# A minibinder on the surface of a CheY-like receiver domain

The starting design is a 79-residue minibinder that sets its first and fourth helices against one helix of the target, a CheY chemotaxis protein or CheY-like receiver domain from Hyphomicrobiales.

Target sequence: MISSSTGIILVVEDEPILRMVMSDQLGDLGFTTIEAEDASAALPVLAGDLPIALMITDVELPGMDGRALAERALALRPSLGILFSTGDVAGIRLWPGFDPATMQAIGKPFEVKDLVAAMTALIKQPLEAAGEGQ

Starting binder sequence: SGRDSLMSRKSLVRILRRIGMDELAEEIAEGSEDPDREYSFEEIAEKLYEKYGVDYTGADSLYDLLEKALEVVEERRRQ

Modelled complex:
Amino acid sequence: MISSSTGIILVVEDEPILRMVMSDQLGDLGFTTIEAEDASAALPVLAGDLPIALMITDVELPGMDGRALAERALALRPSLGILFSTGDVAGIRLWPGFDPATMQAIGKPFEVKDLVAAMTALIKQPLEAAGEGQ
Amino acid sequence: SGRDSLMSRKSLVRILRRIGMDELAEEIAEGSEDPDREYSFEEIAEKLYEKYGVDYTGADSLYDLLEKALEVVEERRRQ
């Protein structure tokens, strides 16, 4: 279960309605979010001290695209989960930098339930019952 | 289809306020309506058309619809 106490979600999206809706939906679920419209707005946040648990980024950003941003973000924060938002999910999964251990992709347009499912896969907690063996 | 999406009353109010449609946001926020009431594409489109004349022709999702609403606000600011 995703918890509002686990950290901040950085939302990087240049389209204002989508950015507003994403932040509103995440806020409704109890998450604290920071919005950035491009990489130049996102990078100072990533370089700072805030506990960013997840970055959701559009791949098609003006200037530095979301793939280059993800590489910079992981250099600054190796444990960061990254969720790509893109019109080309197949393309991002073929990108050599895509690491399914820390990254997921969601296709645009998406619904809240798809956003939450992808985030849950990235913001995992160890199982309480360690005896599963699986 | 994006037209099958729903938006809660409180989300719609917050989005409308952010894009600058405060009068419609207040109308939706008033009254005894269930705060968890959901609004369809068609309901939102009708309210936007009636209040602001937003032309929703060609909009295929709530996002497209709200983008058209934002365009109306931005056009008015340029005038």

From binder helix 1, Ser11, Arg14 and Arg18 meet the target's acidic Asp24, Asp28 and Glu35, while Ile15 and Ile19 cover a patch formed by its Met20 and Val21. From helix 4, Tyr63, Leu66, Glu67 and Leu70 gather around target Ile17 and its neighbours. All structures and effects on binding described here are computed predictions, not laboratory measurements. Each variant is compared with the incumbent, the best design up to that point.

## Helix 1 and its approach

The first edit is serine 8 to glycine, at a binder loop position with no persistent target contact. Predicted affinity is essentially unchanged. Glycine makes no lasting contact either, suggesting that the serine side chain contributes little.

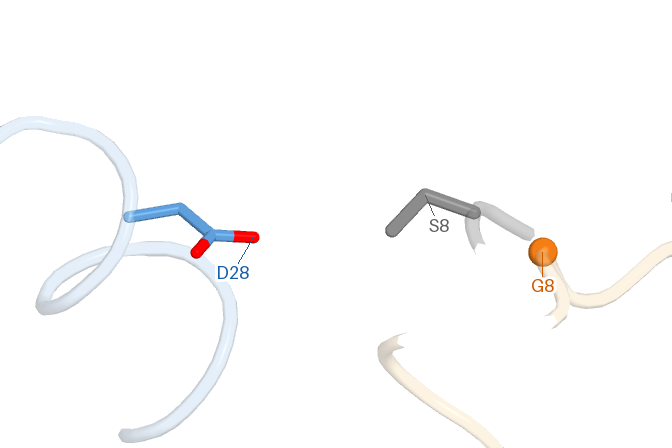
Serine 8 to glycine near target Asp28, with the old side chain gray, the new one orange and target residues blue. Each close-up shows one of several predicted models, with close polar atoms joined by dashes; only those that persist from model to model count as bonds in the text.

Lysine 10 to methionine removes a positive charge that only grazes target Asp28. The edit is predicted to be harmless, but brings no gain and is not kept. Methionine finds no stable partner, and the lysine's contact is probably too marginal to be missed.

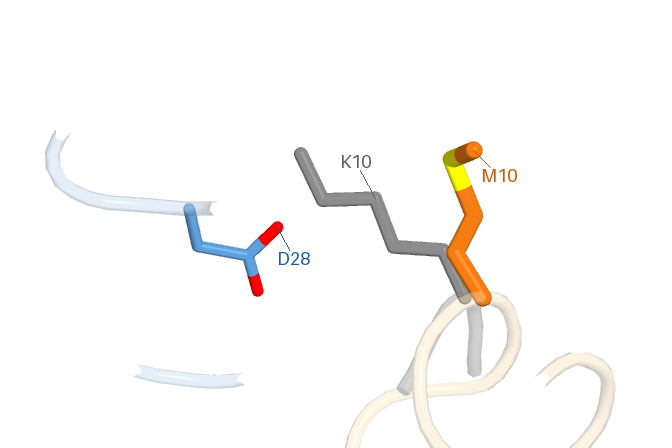
Lysine 10 to methionine, with target Asp28.

Arginine 14 to histidine replaces a residue that forms salt bridges with target Asp24 and Asp28. Predicted affinity decreases. Histidine lies against Asp24 and hydrogen-bonds to it, but no longer reaches Asp28. A shorter, mostly neutral side chain is presumably a poorer partner for these carboxylates.

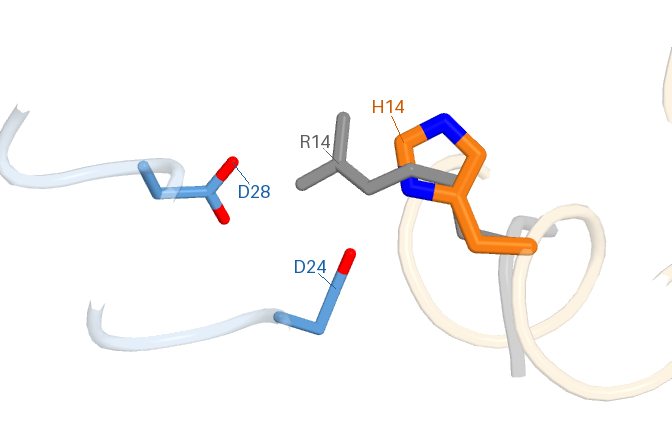
Arginine 14 to histidine, with target Asp24 and Asp28.

## Target Ile17 and the acidic patch

On helix 4, leucine 66 to alanine shortens a side chain resting on target Ile17. This variant is far less likely to bind, by the model. The binder cannot be placed reliably, so there are no new contacts to read. Hydrophobic packing by Leu66 may be what anchors this helix.

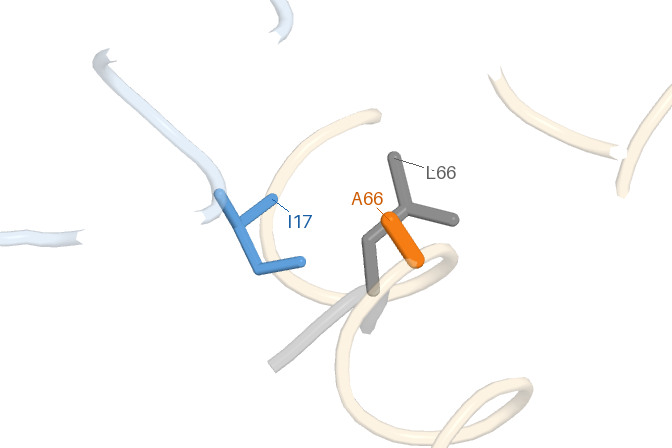
Leucine 66 to alanine, with target Ile17.

Arginine 14 to phenylalanine puts an aromatic ring in place of the charge paired with target Asp24 and Asp28. It comes out about level in the prediction, so arginine stays. The ring sits against target Met20 and Asp24, and binder Lys10 picks up a salt bridge to Asp24. Together these may compensate for the arginine in a way that histidine's contacts do not.

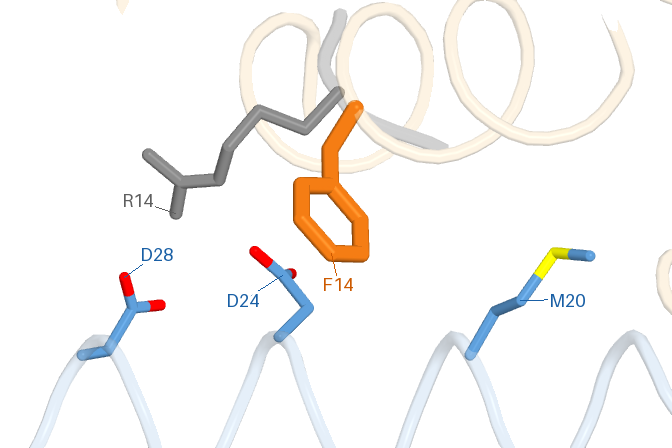
Arginine 14 to phenylalanine, with target Met20, Asp24 and Asp28.

Serine 11 to asparagine exchanges a hydroxyl that hydrogen-bonds to target Asp24 for an amide. Predicted affinity decreases sharply. Asparagine loses that bond and merely brushes target Gln25, although binder Arg18 gains a salt bridge to Asp24. Polarity alone seems insufficient here, perhaps because the bond depends on serine's short reach.

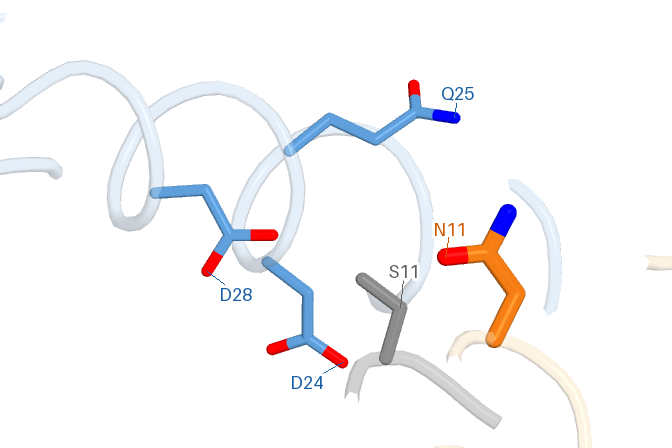
Serine 11 to asparagine, with target Asp24, Gln25 and Asp28.

Serine 11 to phenylalanine swaps the same partner of Asp24 for a large nonpolar ring. This is expected to reduce affinity, though less severely than asparagine. The ring lies across target Asp24, Gln25 and Asp28, and that extra surface may partly offset the missing hydrogen bond. The starting design remains the incumbent.

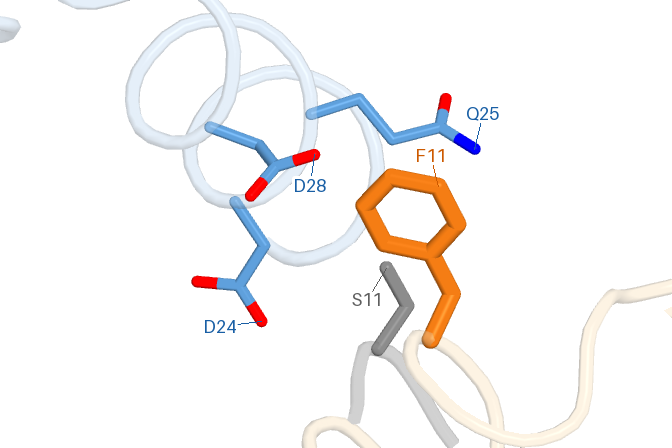
Serine 11 to phenylalanine, with target Asp24, Gln25 and Asp28.

## Along the target helix, from Leu18 to Asp28

Tyrosine 63 to valine alters a helix 4 residue that leans on target Leu18 and Val21. The variant comes out ahead in the prediction and becomes the incumbent. Valine contacts target Ile17 and Leu18, while binder Ile15 loses touch with target Met20. A compact, branched side chain probably fits this aliphatic surface better than the bulky phenol.

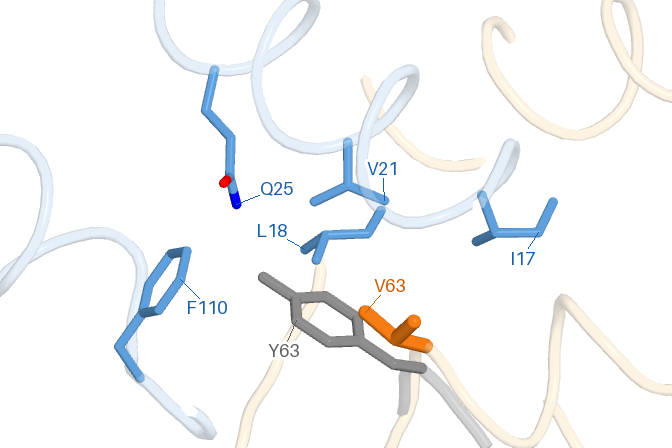
Tyrosine 63 to valine, with target Ile17, Leu18, Val21, Gln25 and Phe110.

Serine 11 to asparagine now recurs on the Val63 background, where the serine hydrogen-bonds to both Asp24 and Asp28 of the target. It is again predicted to be very harmful. Asparagine only skims Asp28, and a new salt bridge from binder Lys10 to that residue does not rescue it. The agreement between backgrounds points to a local preference for serine.

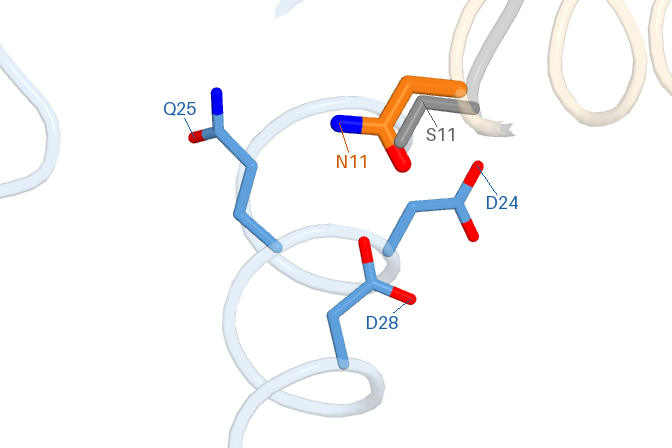
Serine 11 to asparagine, shown with target Asp24, Gln25 and Asp28.

## The binder's loops

Aspartate 60 to glutamate lengthens an acidic loop residue that has no regular contact with the target. Predicted affinity holds steady. Glutamate does not engage the target either, which probably explains the indifference.

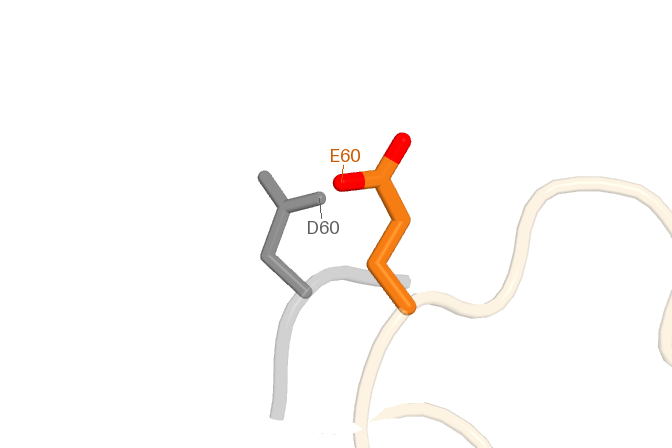
Aspartate 60 to glutamate, with no target residue near enough to draw.

Glycine 2 to tyrosine adds a ring near the binder's N terminus, another position without a settled partner. The prediction is about the same, and neither loop edit is carried forward. Tyrosine does reach target Pro109, but a contact from a presumably mobile tail may be worth little.

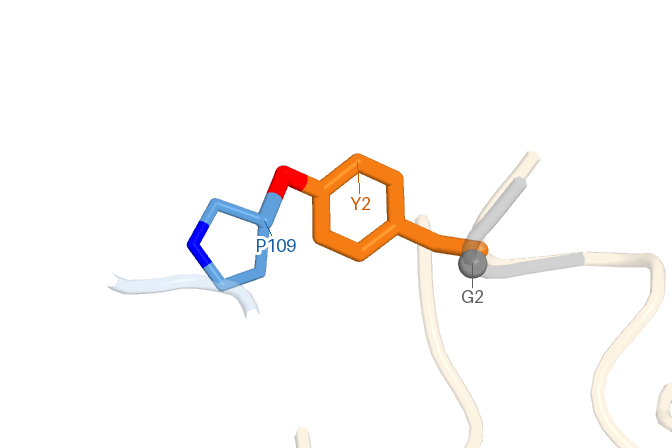
Glycine 2 to tyrosine, with target Pro109.

## Helix 4 over Pro16 and Ile17

Leucine 66 to glutamate changes the side chain lying on target Ile17 from nonpolar to acidic. The variant falls far behind in the prediction. As with alanine, no trustworthy arrangement of the complex emerges. Burying a carboxylate is costly, and the two results suggest that this position needs both bulk and hydrophobicity.

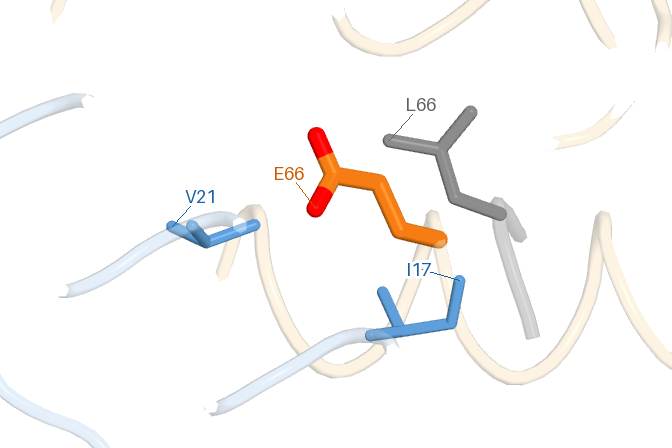
Leucine 66 to glutamate, with target Ile17 and Val21.

One turn along, leucine 70 to histidine replaces the residue covering target Pro16 and Ile17. By the model, this variant is less likely to bind. Histidine touches the same residues, so the contacts alone do not explain the loss. Its polar ring may simply be a poorer match for a hydrocarbon surface.

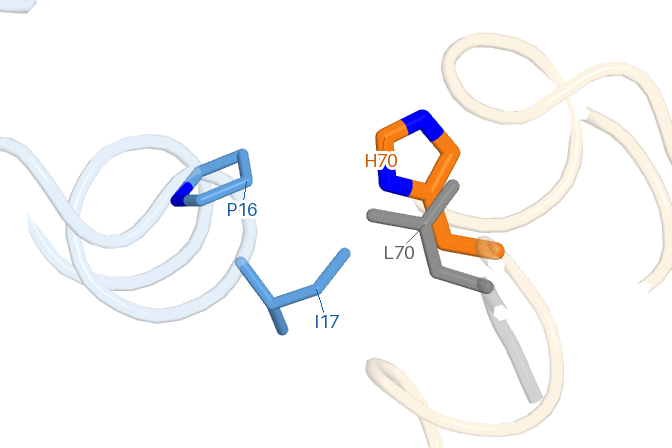
Leucine 70 to histidine, with target Pro16 and Ile17.

## The target's carboxylates

Arginine 18 to leucine edits a helix 1 residue that rests on target Met20 and forms a salt bridge with Glu35, on a target strand. A large decrease in affinity is predicted. The model finds no dependable placement for the binder. Leucine could in principle pack against methionine, so arginine's charge and reach are probably what is missed.

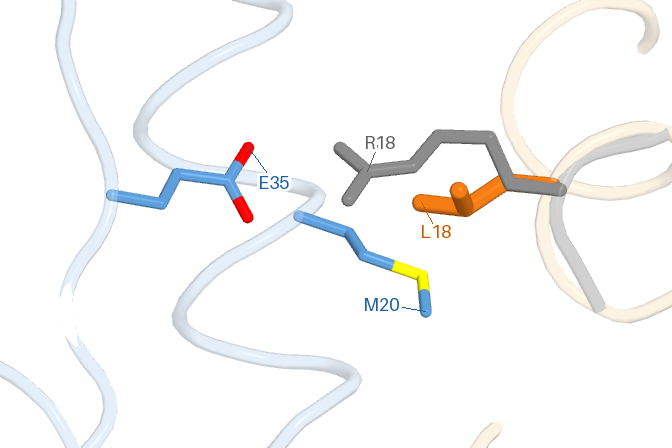
Arginine 18 to leucine, overlaid on the earlier design's pose, with target Met20 and Glu35.

Serine 11 to glutamate puts a longer, charged side chain where the hydroxyl bonds to target Asp24 and Asp28. The edit is predicted to be harmful, and the Val63 design remains the incumbent. Glutamate presses against Asp24 with its charge close to both aspartates, making repulsion a likely cause. Binder Leu70 also loses its contact with target Ile17.

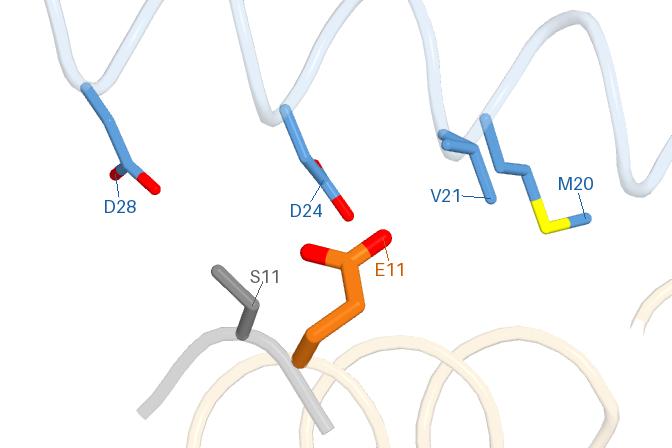
Serine 11 to glutamate, with target Met20, Val21, Asp24 and Asp28.

Glutamate 67 to serine shortens a helix 4 residue that touches target Ile17 and lies near target Glu15. Predicted affinity increases, and the edit is kept. Serine gives up the Ile17 contact and hydrogen-bonds to Glu15. The gain plausibly comes from replacing repulsion between like charges with a favourable bond, though this variant cannot separate those two effects.

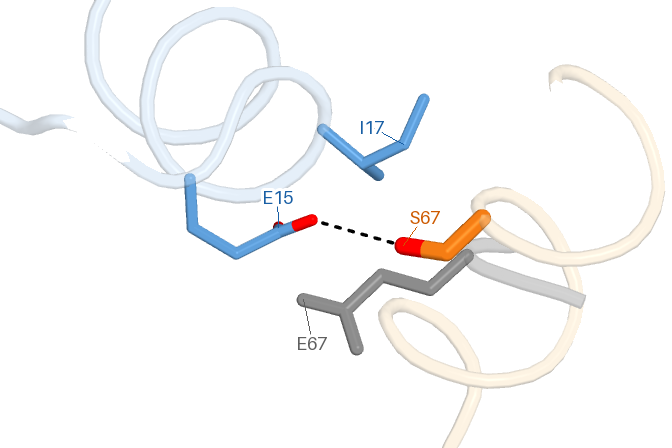
Glutamate 67 to serine, with target Glu15 and Ile17.

## The whole interface

The best design overall carries tyrosine 63 to valine and glutamate 67 to serine. It comes out ahead of the starting design in the prediction, and its interface is modelled with confidence.

Final binder sequence: SGRDSLMSRKSLVRILRRIGMDELAEEIAEGSEDPDREYSFEEIAEKLYEKYGVDYTGADSLVDLLSKALEVVEERRRQ

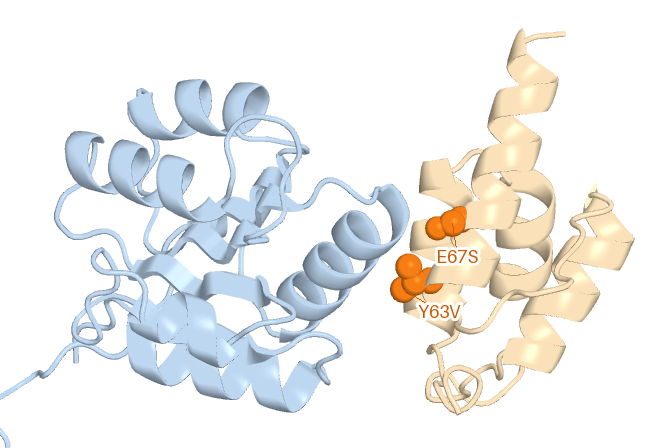
The final complex, with the target pale blue, the binder pale orange and side chains that differ from the start as orange spheres.

The predictions favour a binder that covers the target's hydrophobic stretch from Pro16 to Val21 and offers hydrogen-bond donors or positive charges to the surrounding acids. On binder helix 4, that means compact valine at 63, leucine at 70 and especially at 66, and serine at 67 facing target Glu15.

On helix 1, they favour serine at 11 for target Asp24 and arginine at 18 for target Met20 and Glu35. Position 14 accepts arginine or phenylalanine, but fares worse with histidine. Binder Ile15 and Ile19 pack against target Val21 and Met20 respectively, though neither is tested by an edit.

The changes to avoid, by the model, are acidic side chains beside target Glu15, Asp24 or Asp28, larger residues at binder position 11, loss of Arg18, a truncated side chain at 66, and polar replacements for Leu66 or Leu70.